# Shaping a minibinder against the OTU domain of TNFAIP3

The starting design is a helical minibinder of 68 residues, set against the OTU domain of human tumor necrosis factor alpha-induced protein 3 (TNFAIP3).

Target sequence: LVALKTNGDGNCLMHATSQYMWGVQDTDLVLRKALFSTLKETDTRNFKFRWQLESLKSQEFVETGLCYDTRNWNDEWDNLIKMASTDTPMARSGLQYNSLEEIHIFVLCNILRRPIIVISDKMLRSLESGSNFAPLKVGGIYLPLHWPAQECYRYPIVLGYDSHHFVPLVTL

Starting binder: SRREELFDEILEIVGRAMGIDPEKSQRLRDLVEDLLDQFDDLDEIEEILINNFPEEADEIREVIDRFR

The predicted pose of the binder on its target:
Amino acid sequence: LVALKTNGDGNCLMHATSQYMWGVQDTDLVLRKALFSTLKETDTRNFKFRWQLESLKSQEFVETGLCYDTRNWNDEWDNLIKMASTDTPMARSGLQYNSLEEIHIFVLCNILRRPIIVISDKMLRSLESGSNFAPLKVGGIYLPLHWPAQECYRYPIVLGYDSHHFVPLVTL
Amino acid sequence: SRREELFDEILEIVGRAMGIDPEKSQRLRDLVEDLLDQFDDLDEIEEILINNFPEEADEIREVIDRFR
Repeated sequence: LVALKTNGDGNCLMHATSQYMWGVQDTDLVLRKALFSTLKETDTRNFKFRWQLESLKSQEFVETGLCYDTRNWNDEWDNLIKMASTDTPMARSGLQYNSLEEIHIFVLCNILRRPIIVISDKMLRSLESGSNFAPLKVGGIYLPLHWPAQECYRYPIVLGYDSHHFVPLVTL
Repeated sequence: SRREELFDEILEIVGRAMGIDPEKSQRLRDLVEDLLDQFDDLDEIEEILINNFPEEADEIREVIDRFR
């Protein structure tokens, strides 16, 4: 597999996905706008619930005893929606768009009705250990679970993730 | 109330399945509250819970059936 270069402007998940599917980066923001629009709609596909469960699983394995975490789920979810915006982030100088996270990949694969496989160095270490369930890893297989399998494309999108940057992994 | 009883039953199942003490996790309690507020019929709630907690499916069905 060969990694193709993508712009490092914060929209690299969408650039890598678009480059994989269509041979062009997401400079017109077609994929990013679709993500943002989907997240702003109601949570009819239980994206929020699944994200909450995965967040708690990560907390559980930290074993802090813990639970002075009083963060409001709705505030966190609203921030995840805001991160998908086409607006320039205030907190990260130099990036034109906010970087996207695991939940955004899951939503994207459901929008596309197509599996997304993310290969990262962190995922390889987790597989070798066999016991790490940390939800902070981006690497993994993202399935479009909101759709029946017969309504989904069977050919996965294959991305690499290294140093907070997404690239498409293609055969030449 | 009936909703509070359902909340308590579901909270106990989910807390046990995740290994989280509901008395010590406001975020777990809020998660279950959001589920019950977000979805407006028991069939949807049951389906979501079973999809995410398949090992507890029989227990979930029994609880939901009591509140239909």

The binder lies across a target helix that presents the hydrophobic residues F49, L53 and L56. Binder M18, I20 and L28 cover the L56 end, binder L31, N52 and F53 gather around L53, and binder L35 and I48 meet F49. At the edge, binder D34 pairs with target K48 and Q52, while binder R27 rests against target W73 and forms salt bridges with D69 and E76.

All structures and binding outcomes here are computed, and none has been tested by experiment. Each mutant is compared with its parent, the best design so far.

## Mutant 1: F39A, I48W, N51Q and R66K

With F39A, I48W, N51Q and R66K, predicted binding is stronger. In the binder's third helix, I48 touches only target F49, whereas the broad tryptophan ring also covers R45 and N46. Binder Q51, longer than the unengaged asparagine, hydrogen-bonds to target N46 and the L145 backbone. Positions 39 and 66 make little or no contact, but binder D40 and E44 gain salt bridges to target R45. No single mutation can take the credit, and all four pass into the new parent.

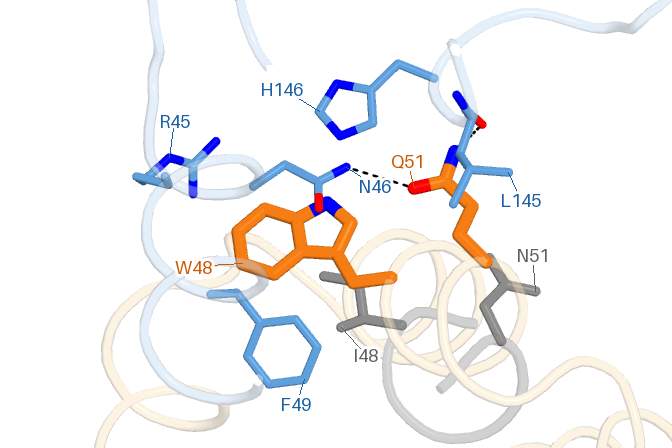
I48W and N51Q near target R45, N46, F49 and L145, with old side chains gray, new ones orange and target residues blue. Only one of the repeated predictions is pictured each time, with dashes for its possible hydrogen bonds; the text goes by what most predictions agree on, which may be fewer bonds.

## Mutant 2: R27K, D34M, D40E and Q51R

Combining R27K, D34M, D40E and Q51R leaves predicted affinity about the same. Lysine 27 trades contact with target W73 for D69, methionine 34 gives up the hydrogen bond to target Q52, and glutamate 40 loses the bridge to target R45. Arginine 51 finds target D43 and H146, which may offset these losses. The parent is kept.

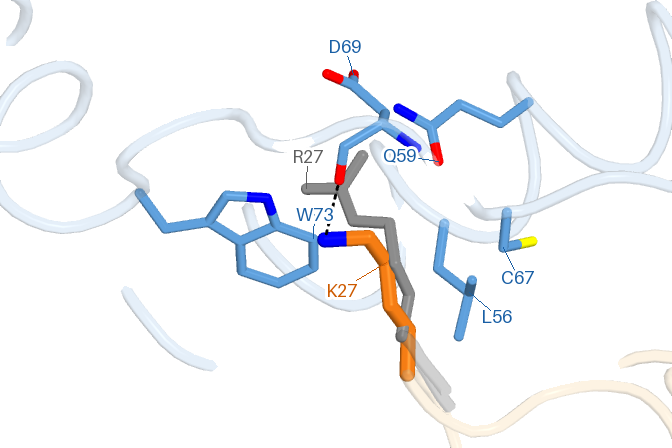
R27K beside target C67, D69 and W73.

## Mutant 3: Q38M and E62K

Predicted affinity increases with Q38M and E62K. Position 38, in the binder's second helix, keeps its backbone hydrogen bond to target R45, and the methionine now also lies against R45, K48 and F49. A flexible nonpolar chain suits both an aromatic ring and the hydrocarbon stems of basic residues. Position 62 has no lasting target contact, so Q38M is the likelier cause, though it is not tested alone. Both mutations are carried forward.

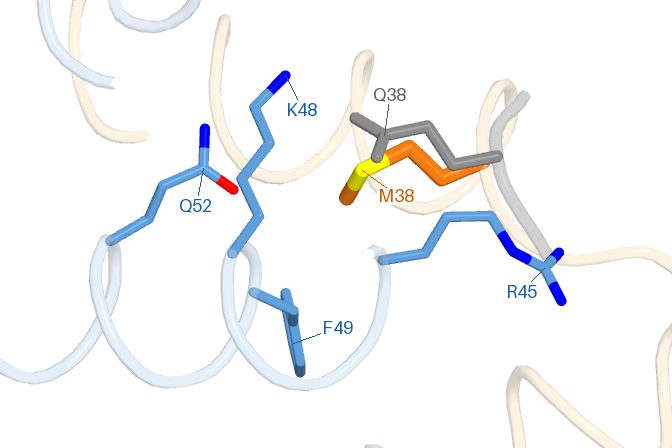
Q38M among target R45, K48, F49 and Q52.

## Mutant 4: K24Y, S25R, Q26W and W48Y

The mutations K24Y, S25R, Q26W and W48Y make predicted binding far weaker. Binder positions 24 to 26 lose their light contact with target C67, the binder shifts, and its M18 and I20 leave target L56. Tyrosine 48 meets the same target residues as tryptophan. The bulky replacements leading into the second helix may therefore be what unseats the binder, although W48Y cannot be excluded. The parent stands.

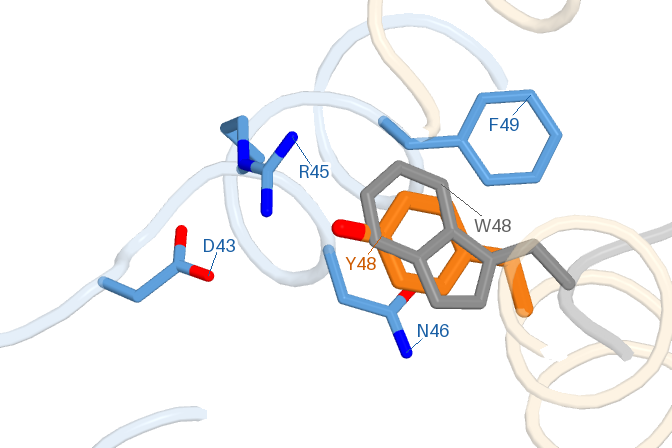
W48Y against target R45, N46 and F49.

## Mutant 5: D40E

On its own, D40E gives stronger predicted binding. This binder loop residue loses its salt bridge to target R45, which the longer glutamate only grazes. Elsewhere, binder Q51 gains a hydrogen bond to target R50. The benefit may be indirect, but the contacts do not clearly explain it. D40E joins the parent.

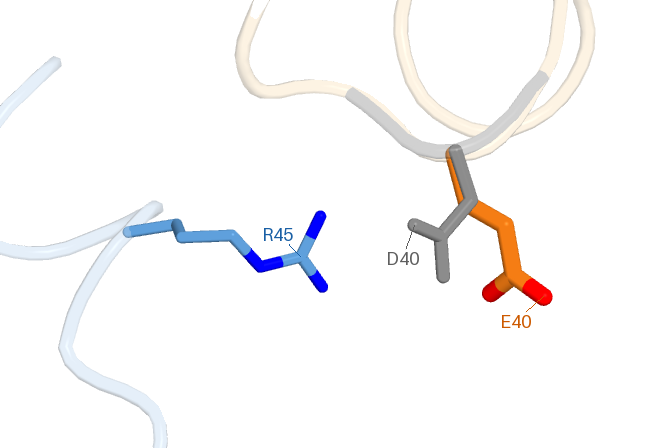
D40E next to target R45.

## Mutant 6: D34N

D34N leaves predicted binding essentially unchanged. The neutral amide, in the second helix, rests on target W73 instead of hydrogen-bonding to Q52. Binder R27 also changes partners, leaving target D69 for L56 and Q59. These exchanges appear to balance, and the parent keeps aspartate.

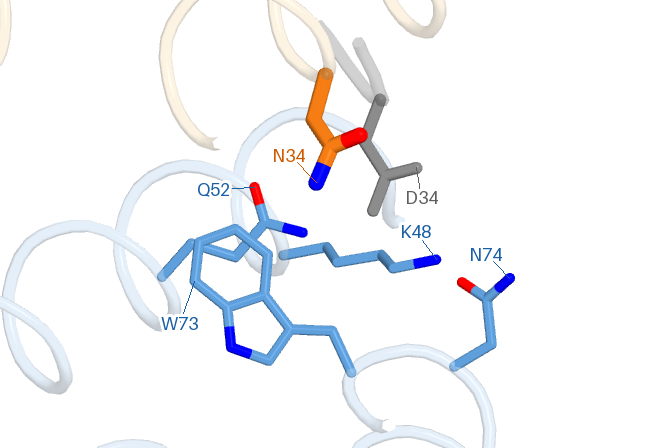
D34N near target K48, Q52 and W73.

## Mutant 7: D34S

With D34S, predicted affinity decreases. Serine preserves the hydrogen bond to target Q52, which asparagine loses without penalty, so that bond cannot explain the result. The cost may lie farther away, where binder I20 parts from target L56 and binder Q51 from target R50. The mutation is dropped.

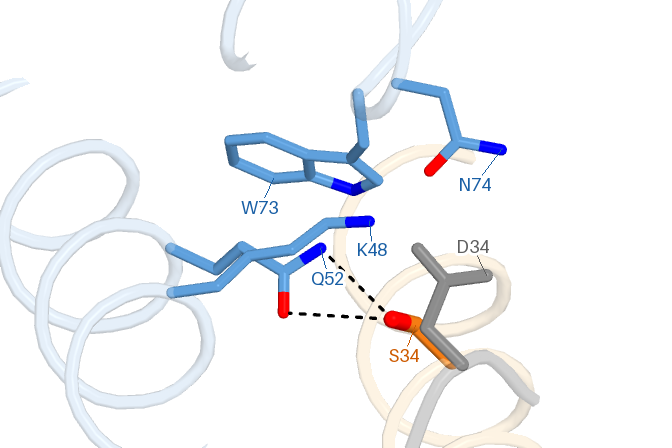
D34S with target K48, Q52, W73 and N74.

## Mutant 8: R27Q

Predicted affinity holds about level after R27Q. Arginine's salt bridges to target D69 and E76 disappear, but glutamine hydrogen-bonds to target Q59 and the D69 backbone while touching L56 and R71. This region seems to offer alternative partners to a flexible polar side chain, making the positive charge dispensable. The parent retains R27.

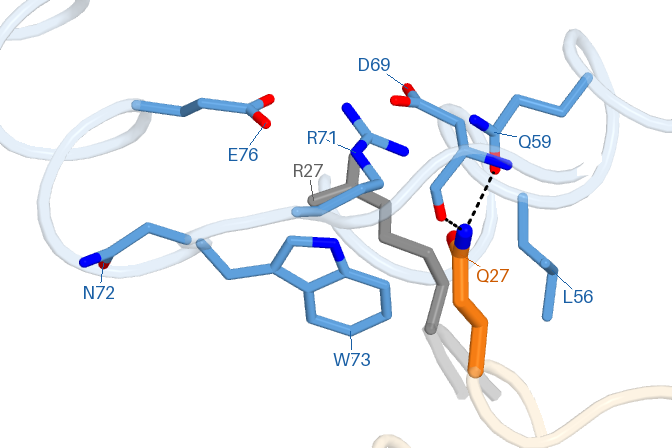
R27Q among target Q59, D69, R71 and E76.

## Mutant 9: Q51N

The reversion Q51N makes little difference to predicted binding. Shorter by one methylene group, asparagine no longer reaches target N46 or R50, while binder I20 and K24 pick up contacts with target L66 and C67. Glutamine's hydrogen bonds thus appear either modest in value or replaceable. Q51 stays in the parent.

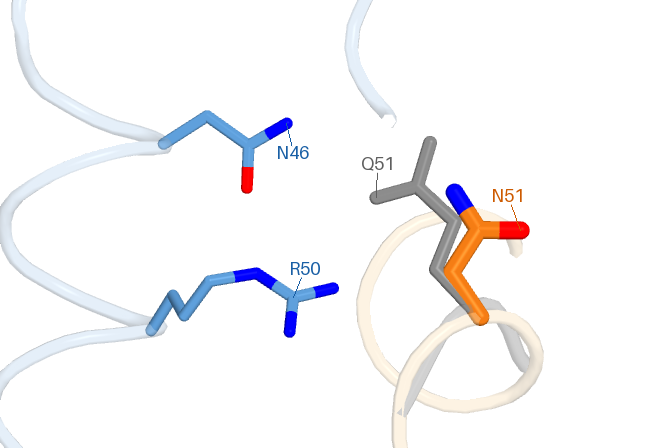
Q51N beside target N46 and R50.

## Mutant 10: L31V and D34Y

Together, L31V and D34Y make predicted binding slightly weaker. Valine 31, at the center of the interface, keeps leucine's target neighbors despite its smaller size. Tyrosine 34 replaces the hydrogen bond to target Q52 with one to the R45 backbone and lies along K48, F49 and Q52. Meanwhile, binder M18 and I20 lose target L56, which may outweigh the added packing. Either mutation could be responsible, and neither is kept.

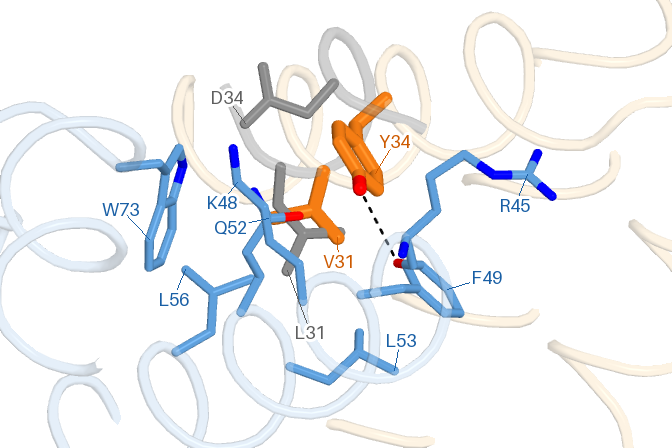
L31V and D34Y facing target K48, F49, Q52, L53 and L56.

## Mutant 11: M38Y and N52Q

With M38Y and N52Q, predicted affinity is much as before. Tyrosine 38 adds hydrogen bonds to target K48 and N74 but lacks methionine's contact with F49. Glutamine 52, in the third helix, reaches target F49 as well as L53, perhaps compensating. The parent is unchanged.

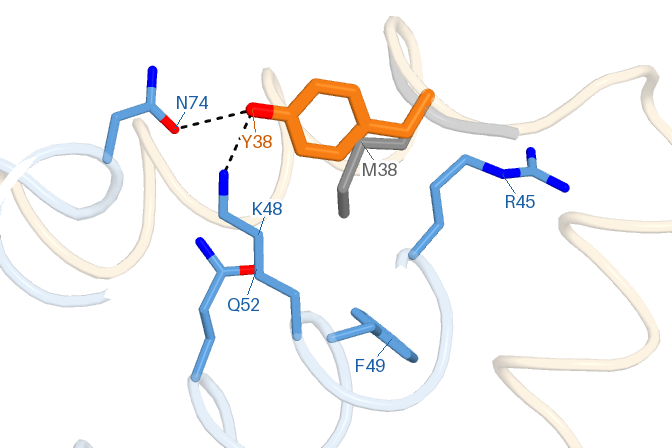
M38Y near target R45, K48, F49 and N74.

## Mutant 12: W48L

W48L decreases predicted affinity. Leucine still touches target N46 and F49 but no longer covers R45. Binder M38 also loses target K48, and binder Q51 loses target R50. This single mutation suggests that a broad ring at position 48 both fills the site and supports neighboring contacts. Tryptophan is retained.

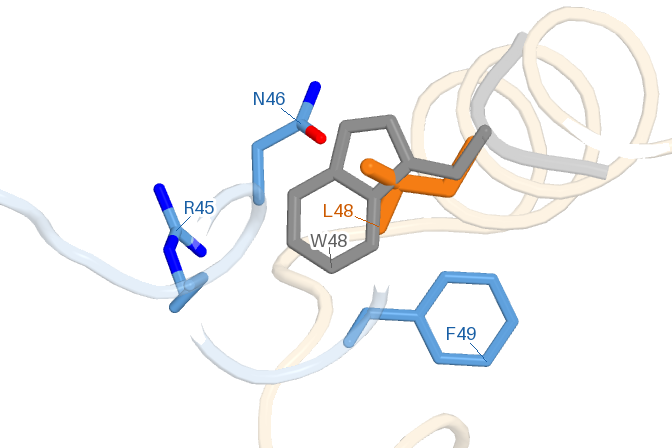
W48L against target R45, N46 and F49.

## Mutant 13: N52Y

N52Y has no appreciable effect on predicted binding. Where asparagine touches only target L53, tyrosine also spreads over N46, F49 and R50 and hydrogen-bonds to N46. Binder Q51 loses its bond to target R50, so the adjacent side chains may compete for the same surface. Wider contact need not improve an interface, and the parent keeps N52.

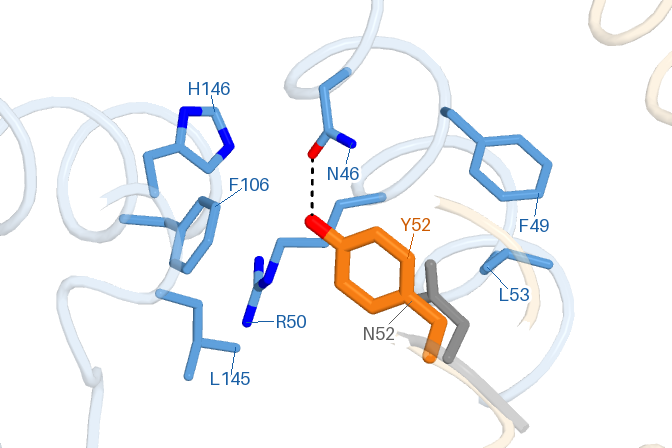
N52Y among target N46, F49, R50 and L53.

## Mutant 14: R27I and Q51R

Predicted binding is far weaker with R27I and Q51R. The binder can no longer be placed reliably, so its new contacts are unknown. Q51R is tolerated alongside other changes in mutant 2, which casts suspicion on isoleucine, a branched nonpolar side chain unable to replace arginine's polar bonds to target D69, R71 and E76. That remains an inference, and both mutations are discarded.

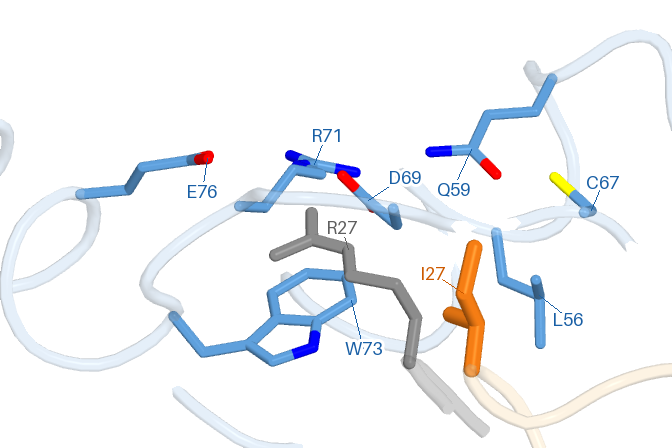
R27I with target D69, R71, W73 and E76.

## Mutant 15: M18L, R27E, E40G and W48F

The set M18L, R27E, E40G and W48F yields about the same predicted affinity. The binder shifts, and glutamate 27 meets target L56 and Y68, hydrogen-bonding to the Y68 backbone. Leucine 18 exchanges methionine's packing for a backbone hydrogen bond to target K57, while position 40 remains marginal. Phenylalanine 48 spans target R45, N46 and F49 as tryptophan does, consistent with a preference for a ring there. The parent is retained.

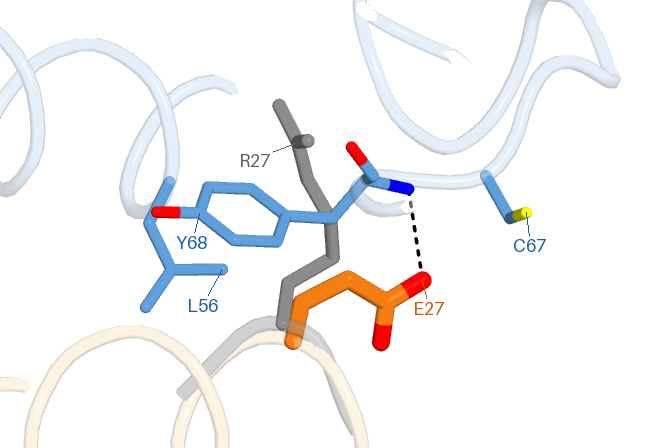
R27E near target L56, C67 and Y68, with the old binder laid onto the new pose.

## Mutant 16: R27Y

After R27Y, predicted binding is weaker. Tyrosine lies against target Y68 and R71 and bonds to the Y68 backbone, giving up arginine's salt bridges and its contact with target W73. Glutamine loses those too without penalty, so the rigid ring's fit is a more plausible cause than lost charge. The mutation is not adopted.

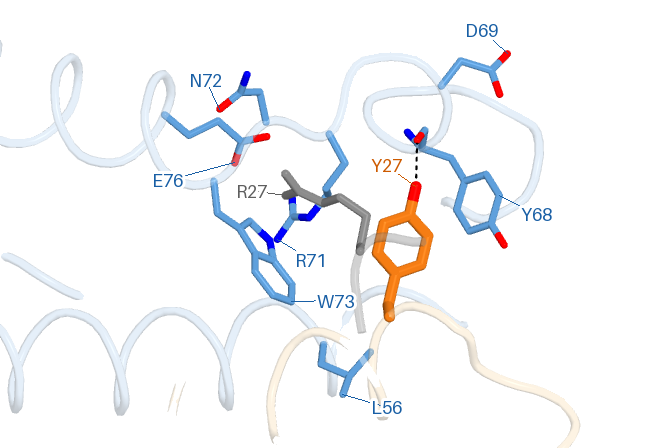
R27Y beside target Y68, D69, R71 and W73.

## The resulting design

The best design is mutant 5, which carries Q38M, F39A, D40E, I48W, N51Q, E62K and R66K. Its predicted binding is far stronger than that of the starting design, and its interface is modelled with confidence.

Final binder: SRREELFDEILEIVGRAMGIDPEKSQRLRDLVEDLLDMAEDLDEIEEWLIQNFPEEADEIRKVIDKFR

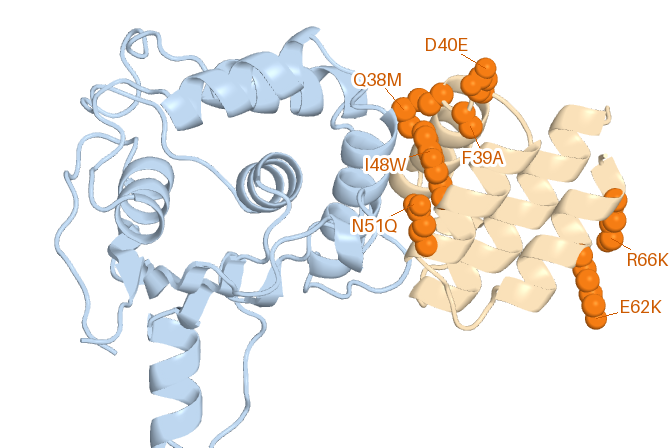
The final complex, with the target pale blue, the binder pale orange and side chains that differ from the start as orange spheres.

## What this target wants from a binder

The predictions favor continuous hydrophobic cover over target F49, L53 and L56, supplied by binder M18, I20, L28, L31, L35 and F53. They favor extending that cover toward target R45, with a broad aromatic residue such as tryptophan at binder position 48 and a side chain that packs well, such as methionine, at 38. Binder E44 supplies a complementary charge nearby.

At the binder's rim, position 27 suits a flexible polar residue such as arginine or glutamine, and position 34 suits aspartate or asparagine. Glutamate does better than aspartate at 40, while 51 and 52 tolerate some variation.

The single changes to avoid are leucine at 48, serine at 34 and tyrosine at 27. Isoleucine at 27 and bulky residues across 24 to 26 are also suspect, though they appear only in combinations. Several mutants with weaker predicted binding pull binder M18 or I20 away from target L56, so new contacts are best added without sacrificing that packing.